The target is a DUF5675 family protein from Acidiphilium.

Target sequence: MTISFYGRHLGYADYFCMTWITQPLRITLPDERTNIVTIAIQRFRYNDDSIISAIMVKSNKTSNFFKGFALENAHAGIFHDKSPTPPGVYPGRIRADGKLGWRIELLNVPGHAHIEIHHGNFPQNSEGCFLPGLTESSNFVGHSDAAMRAIKSVIEADRSGSIAVQIVGGTSAP

Starting minibinder sequence: MQLLPIEEAIELFEEKVEKGWVKESFIEDYRLFFEELLEEEPDDLVKVKIDEKKKRFSIFGKEKR

Backbone model:
């Protein structure tokens, strides 16, 4: 492959960022005969305190989708001696109880309990959870409440009741 | 942990930045948070934590008044 417009001026890091940004998210979708919402979380930046991901929530039954960013605590509080959620595919379950309200719980996460997708802006809002937003910065996602509302809208319009969450990327920088 | 009106939280944040109590990598993130909050939810309270022992100021988010 020739890196014609990335030659000596852009380097590998610049090339990786540009190709990632211009390409659609890739996820392993369940069998098309299955009515399920897919949530793809693709880690792309590893900071000292956080991991930032691209997130896509897609209904297999409607044309609805959400695309944005998600933040995790690189040093999960409850599991602070443990790494972030391992990459893999996990079932999701809707929760609406408690102060956090409507949110998605990831099930069967090895060595981890109560891993959720819920509103929040900073790593200190997370003890291992994923915090979605419409915008991102260093250790921050913005408009997290709006992101959660958009995700909820996609899932509720789908009405399948089944959720698969795929996490791509290791628990620490390559 | 304290809940403060946005204007008081901003004042406290800037004071703690000057004292070196705000982790450098978070300073611009906190400013973006305040900008968003002032524009969209100006009546919300800001949740902050001051750790006197560690000399650290952190923002944990917002809550409705």
């Amino acid at each position: 492959m020739t890196i014609s417009f990335y030659g000596r001026h852009l380097g590998y890091a610049d090339y990786f960022c540009m190709t990632w940004i211009t390409q659609p998210l890739r996820i392993t979708l369940p069998d098309e005969r299955t009515n399920i919402v897919t949530i793809a979380i693709q880690r792309f930046r590893y900071n000292d305190d956080s991991i930032i991901s691209a997130i896509m929530v897609k209904s297999n039954k409607t044309s609805n989708f959400f695309k944005g960013f998600a933040l995790e605590n690189a040093h999960a509080g409850i599991f602070h001696d443990k790494s972030p959620t391992p990459p893999g595919v996990y079932p999701g379950r809707i929760r609406a109880d408690g102060k956090l309200g409507w949110r998605i719980e990831l099930l069967n996460v090895p060595g981890h309990a109560h891993i959720e997708i819920h509103h929040g802006n900073f790593p200190q809002n997370s003890e291992g959870c994923f915090l979605p937003g419409l915008t991102e910065s260093s250790n921050f996602v913005g408009h997290s409440d709006a992101a959660m509302r958009a995700i909820k809208s996609v899932i509720e319009a789908d009405r399948s009741g089944s959720i698969a969450v795929q996490i791509v990327g290791g628990t620490s920088a390559p | 942990m304290q809940l403060l009106p946005i204007e008081e939280a901003i004042e406290l944040f800037e004071e703690k930045v000057e004292k070196g109590w705000v982790k450098e990598s978070f300073i611009e993130d906190y400013r973006l948070f305040f900008e968003e909050l002032l524009e969209e939810e100006p009546d919300d309270l800001v949740k902050v934590k001051i750790d006197e022992k560690k000399k650290r100021f952190s923002i944990f988010g917002k809550e409705k008044r």

Nothing here was measured in a laboratory: the structures and the effect of every mutation are computer predictions.

The first step makes the mutation E36->K in the binder's second helix, where the glutamate lies against target G142 and H143 and hydrogen-bonds to the H143 backbone. Predicted binding is far weaker, and the starting design remains the incumbent, the best design so far. The lysine variant has no reliable modelled placement on the target. A plausible cause is that lysine reverses the charge and cannot accept a hydrogen bond as a carboxylate does.

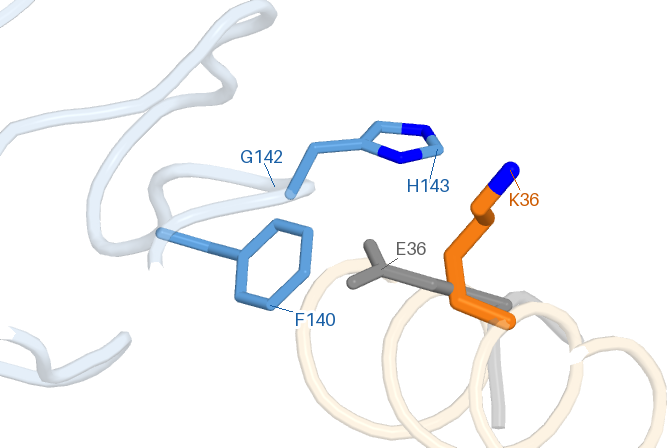
Binder E36->K near target F140, G142 and H143, with the old side chain gray, the new one orange and target residues blue. Throughout, dashed lines are the polar contacts of just the one model drawn; only those that persist from model to model count as bonds in the text.

On the same helix, D29->H replaces an aspartate that hydrogen-bonds to target S137 and the backbone of S138 and N139, while resting against S138, N139 and F140. The calculation strongly disfavors it. Histidine keeps most of these contacts but loses the bond to the S138 backbone. Its ring may be too bulky to sit comfortably so close to the target's main chain.

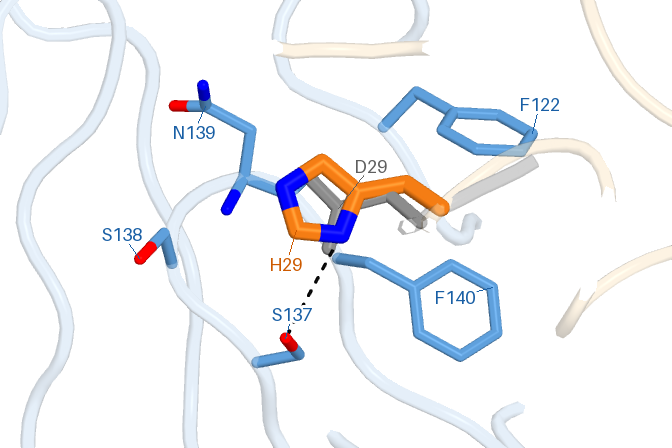
Binder D29->H beside target F122 and S137 to F140.

The mutation I59->R falls in the binder's third strand, where isoleucine packs against target F122 and forms a backbone hydrogen bond with Q124. The variant ranks far worse. Arginine still meets F122, as binder F26 now does, but the bond to Q124 is gone. A long, charged side chain probably suits this aromatic surface poorly and displaces the strand.

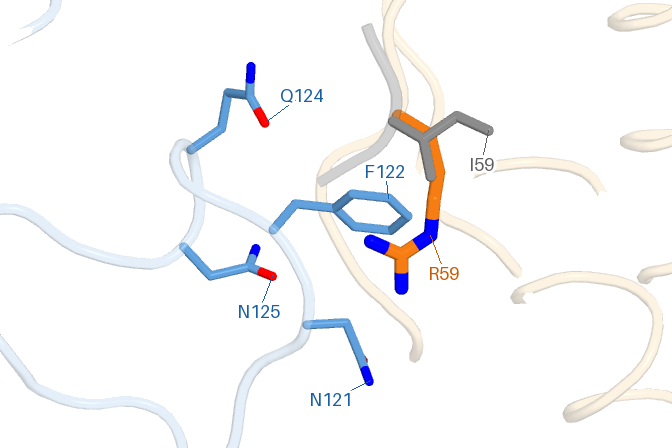
Binder I59->R with target N121, F122, Q124 and N125.

Further along that strand, E63->D shortens a glutamate with no lasting target contact. Predicted affinity is essentially unchanged, and the incumbent stays. Aspartate makes no steady contact either, as might be expected of a conservative exchange outside the interface.

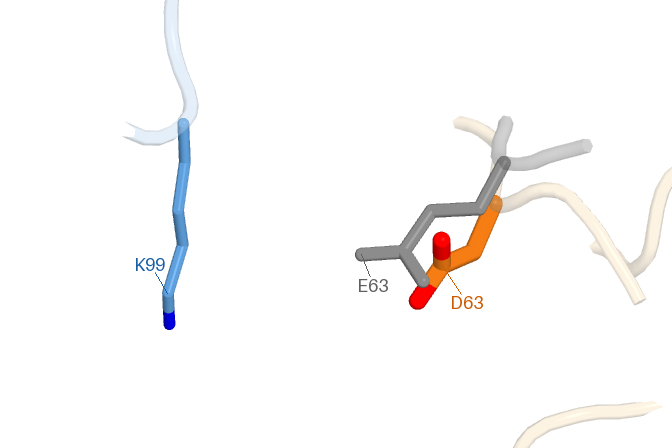
Binder E63->D and target K99.

The next step pairs K53->E, at a loop lysine that does not engage the target, with S58->F, at a third-strand serine that only grazes target Q124. The calculation favors the pair, and both mutations pass into a new incumbent. E53 remains out of contact, whereas F58 packs against target I78 and F79. Covering these hydrophobic side chains with an aromatic ring is the likelier source of the gain, although neither mutation is tested alone.

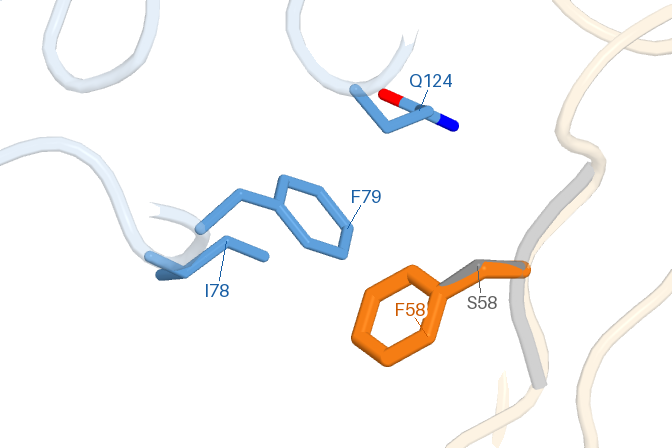
Binder S58->F with target I78, F79 and Q124.

Back on the second helix, L32->V shortens a leucine that rests on target F140. Predicted binding is weaker, so leucine is kept. Valine still reaches F140, and binder E36 now touches it too, but E36 loses its contact with G142 and its bond to the H143 backbone, while binder F33 leaves target N121. The shorter, β-branched residue may change how the helix is seated.

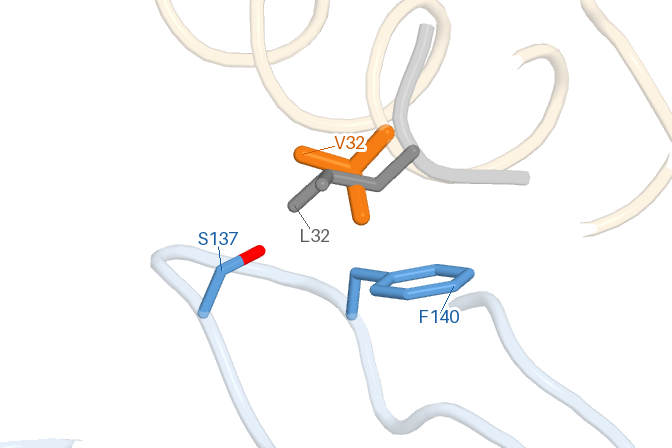
Binder L32->V beside target S137 and F140.

In the loop after this helix, E41->Y replaces a glutamate that has no steady partner on the target. The design ranks better and becomes the incumbent, carrying Y41 along with E53 and F58. Tyrosine only brushes target D145 and R149, and binder E36 gives up its contact with G142, so the contacts explain little. Removing a negative charge near D145 may contribute.

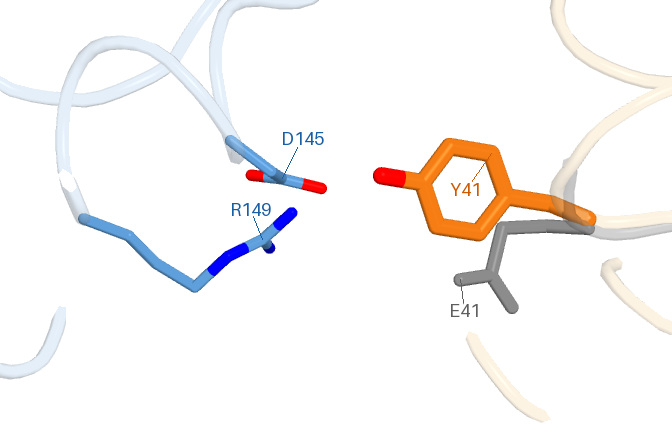
Binder E41->Y near target D145 and R149.

Two second-helix mutations are then combined, F26->E and L32->M. The phenylalanine packs against target D49, I78, P123 and N139, and the leucine against F140. Predicted affinity is much lower, and both are discarded. M32 keeps F140 and adds S137, but E26 abandons the ring's packing and puts a negative charge close to target D49. Binder D29 and F58 also lose some packing. Repulsion and lost hydrophobic cover at position 26 seem the main causes, though the pair does not separate them from the effect of methionine.

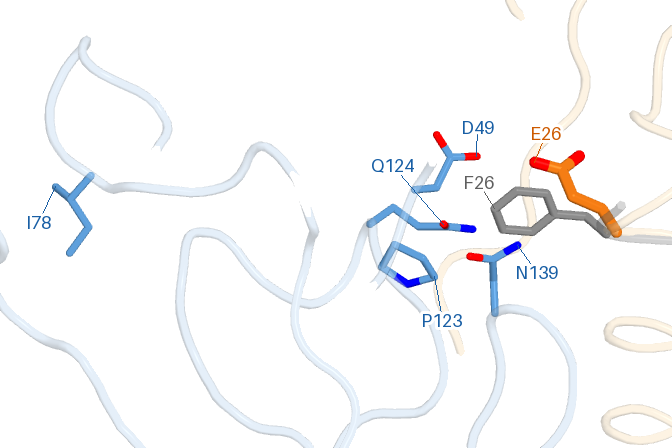
Binder F26->E among target D49, I78, P123, Q124 and N139.

Another step joins D29->F, at the aspartate bonded to target S137, S138 and N139, with K49->M, at a second-strand binder lysine that lies against target F79. The pair is heavily disfavored by the calculation, which finds no dependable arrangement of the complex. Crowding by a ring at position 29 would agree with the histidine result, but the part played by M49 is unknown.

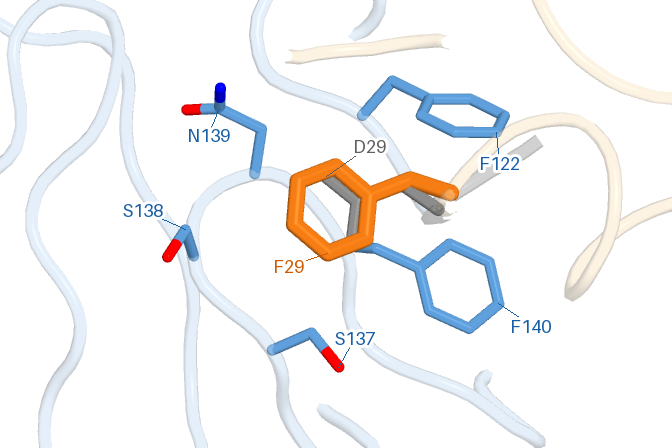
Binder D29->F beside target F122 and S137 to F140.

The same aspartate is changed by D29->Q, together with F60->H in the third strand, where phenylalanine packs on target F79 and Q124 and makes a backbone bond to N125. This variant ranks worse. Q29 bonds to S137 and touches F140 but loses S138 and N139, although binder S25 picks up bonds to N139. H60 retains Q124 and N125 and lets go of F79. Either the longer side chain at 29 or the more polar ring at 60 could be responsible.

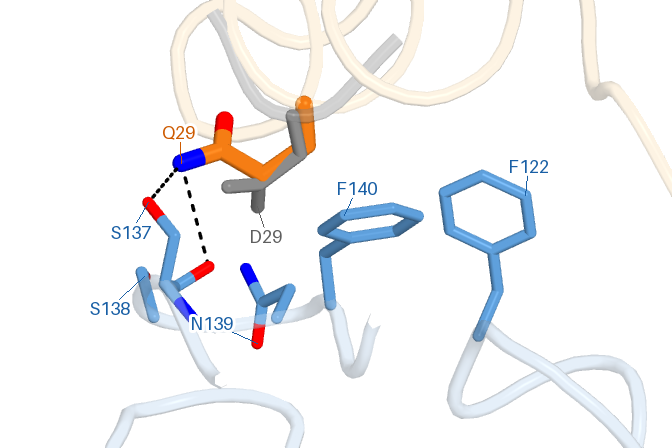
Binder D29->Q with target F122 and S137 to F140.

At the end of the second helix, E40->D shortens a glutamate that hydrogen-bonds to target H143. The ranking hardly moves, and the incumbent is retained. Aspartate makes only glancing contact with H143, while binder S25 gains a bond to target N139. The lost bond either matters little or is offset.

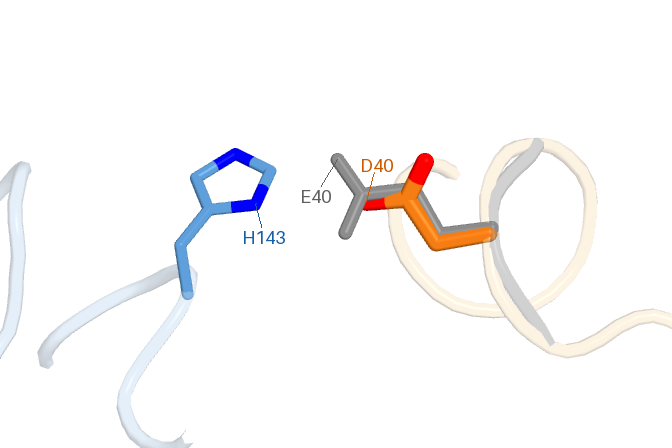
Binder E40->D and target H143.

The mutations Y30->D and Y41->E replace two tyrosines with acids. Y30, on the second helix, packs against target F122 and hydrogen-bonds to Q124, whereas Y41 lightly touches D145 and R149. Predicted binding is much weaker. Neither acid holds a contact, the binder shifts on the target, and its F58 and F60 both leave target F79. Restoring E41 undoes an earlier gain, and removing the ring from F122 probably adds to the cost.

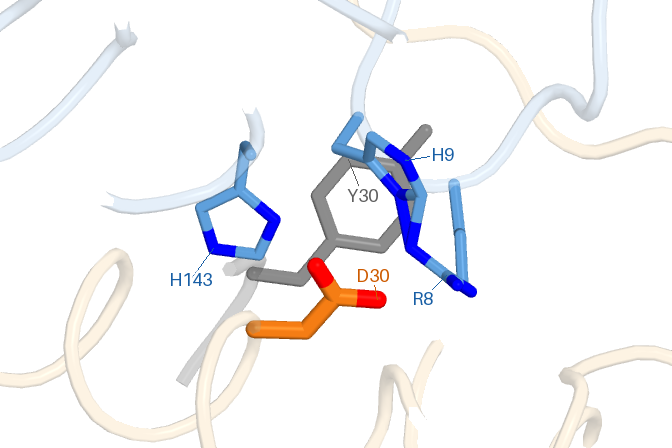
Binder Y30->D, with the old binder laid onto the new pose and target R8, H9 and H143 drawn.

With E36->T, a short polar residue replaces the glutamate that lies on target H143 and bonds to its backbone. The design ranks far below the incumbent. Threonine still touches H143 but makes no such bond, presumably for lack of reach, and binder F26, D29 and F60 each lose a packing contact. The penalty at position 36 therefore does not require a positive charge.

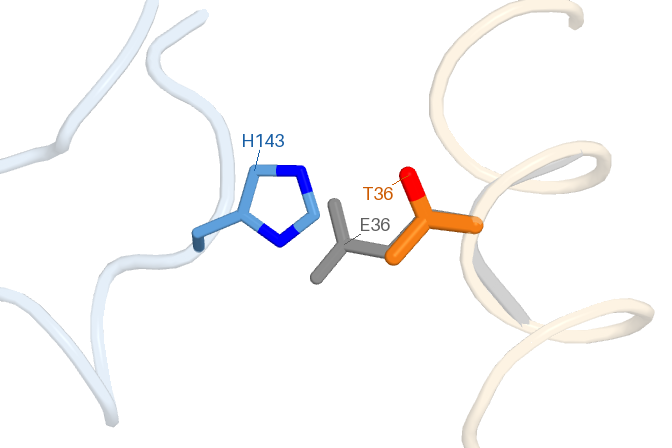
Binder E36->T near target H143, with the old binder laid onto the new pose.

The following step combines K23->R, at a loop lysine salt-bridged to target D49, with E36->K, at the glutamate bonded to the H143 backbone. Predicted affinity falls steeply, and the complex cannot be modelled with confidence. Since E36->K alone did the same to the starting design, little can be concluded about arginine at 23.

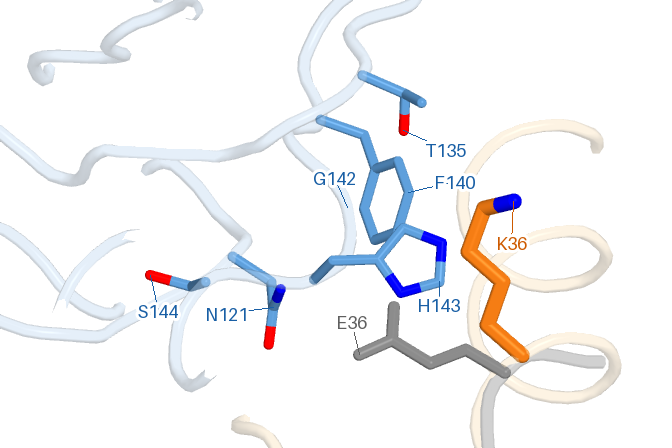
Binder E36->K among target N121, T135, F140 and G142 to S144.

Two hydrophobic residues are trimmed together by L32->V and I59->A, the first lying on target F140 and the second on F122, with a backbone bond to Q124. The calculation disfavors the combination. V32 keeps F140, and A59 keeps the Q124 bond but loses F122, which binder F26 takes up as it leaves I78. Valine was already costly alone, so alanine's share is uncertain. The milder outcome than with I59->R suggests that the strand accepts a small residue more readily than a long, charged one.

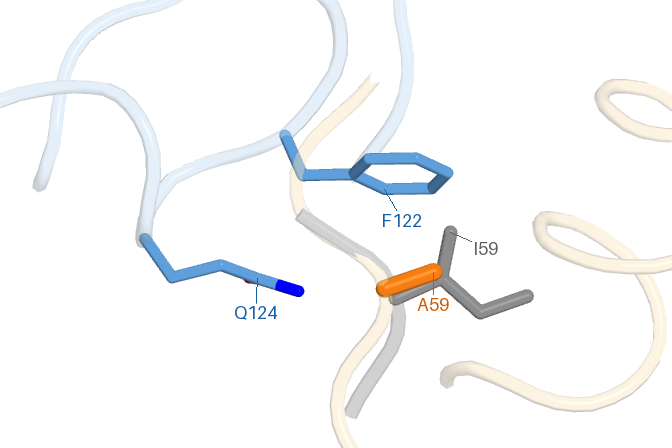
Binder I59->A with target F122 and Q124.

The pair K23->L and E36->M puts nonpolar side chains in place of the lysine bridged to target D49 and the glutamate bonded to H143. Predicted binding is far weaker. L23 loses the salt bridge and merely skims target I78, while M36 packs against G142 and H143 without the backbone bond. Either loss may count, but the result fits the idea that packing cannot replace the carboxylate at 36.

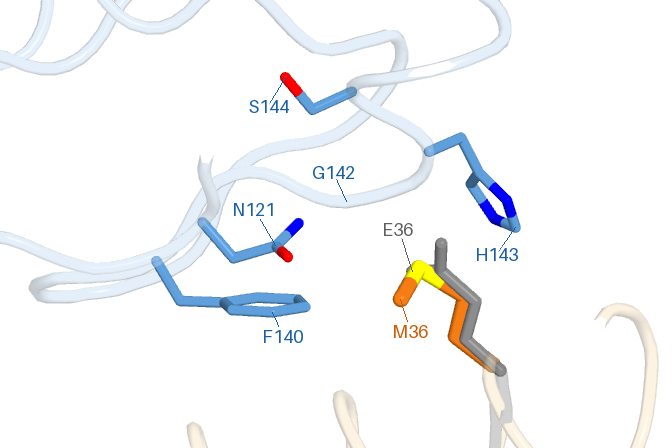
Binder E36->M among target N121, F140 and G142 to S144.

Next come F26->L and D29->G, at the ring lying on target D49, I78, P123 and N139 and the aspartate bonded to S137, S138 and N139. The variant ranks about level with the incumbent and is not adopted. L26 preserves all that packing except D49, and G29 just touches F122 and F140. Neighbouring binder residues form new hydrogen bonds, S25 to target D49 and N139, and E28 to S137. The aspartate's bonds thus appear replaceable, at least alongside L26, which suggests that the larger substitutes at 29 suffer from lack of room.

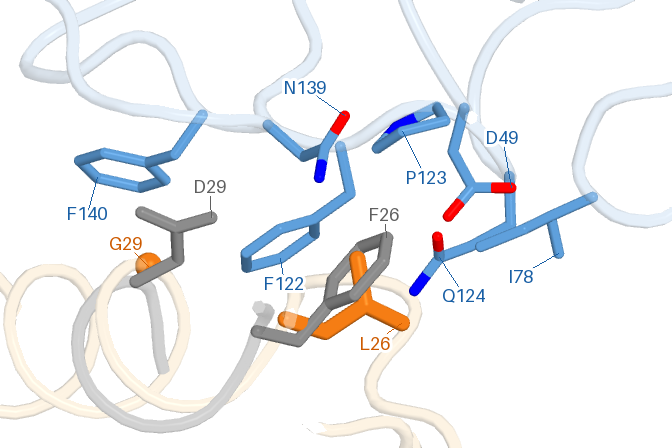
Binder F26->L and D29->G with target D49, I78, F122 to Q124, N139 and F140.

The mutation E36->R again exchanges the glutamate that bonds to the backbone of target H143. It is strongly disfavored by the calculation. Arginine hydrogen-bonds to target T135 and H143, yet the original backbone bond is absent, and binder F26, F33 and F60 lose I78, N121 and F79, respectively. New bonds evidently do not make up for an acceptor of the right length, which lysine, threonine and methionine also seem unable to supply.

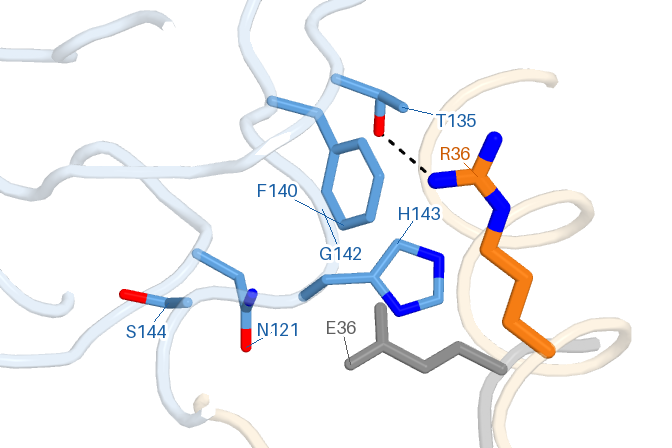
Binder E36->R among target N121, T135, F140 and G142 to S144.

One helical turn away, E40->L removes the charge from the glutamate that hydrogen-bonds to target H143. Predicted affinity stays about the same, and the incumbent stands. Leucine is only marginally in contact with H143. Taken with the aspartate result, this suggests that the bond from position 40 contributes little.

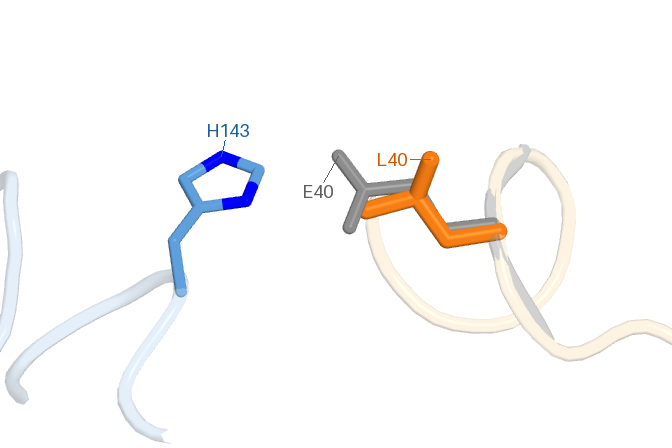
Binder E40->L and target H143.

The best design overall carries E41->Y, K53->E and S58->F. It ranks far better than the start, and its interface is predicted with confidence.

Final sequence: MQLLPIEEAIELFEEKVEKGWVKESFIEDYRLFFEELLEEYPDDLVKVKIDEEKKRFFIFGKEKR

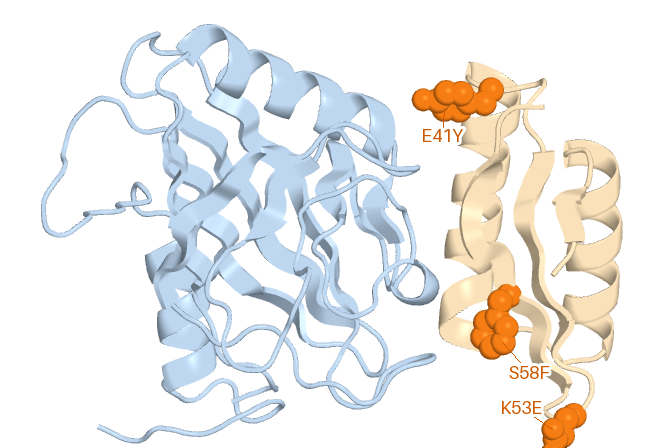
The final complex, with the target pale blue, the binder pale orange and side chains that differ from the start as orange spheres.

Against this target, the predictions favor a helix and a strand that combine hydrophobic cover with well-placed backbone hydrogen bonds. The clearest preference is for glutamate at binder position 36, bonded to the backbone of target H143, since every variant replacing it ranks far worse. Binder Y30, F33 and I59 cover target F122, and L32, preferred to valine, joins F33 on F140. Aromatic residues at 58 and 60 cover the target's I78 and F79 patch, while the backbone at 59 and 60 bonds to Q124 and N125. Position 26 appears to want a hydrophobic residue, and position 29 a small one, preferably the bonded aspartate. Tyrosine is favored over glutamate at 41, whereas 40 and 63 tolerate the changes tried. Binder K23 and K62 form salt bridges with target D49 and D145, though their worth is not isolated. The calculations argue against bulk at 29, arginine at 59, and acids that face target D49 or replace the ring on F122.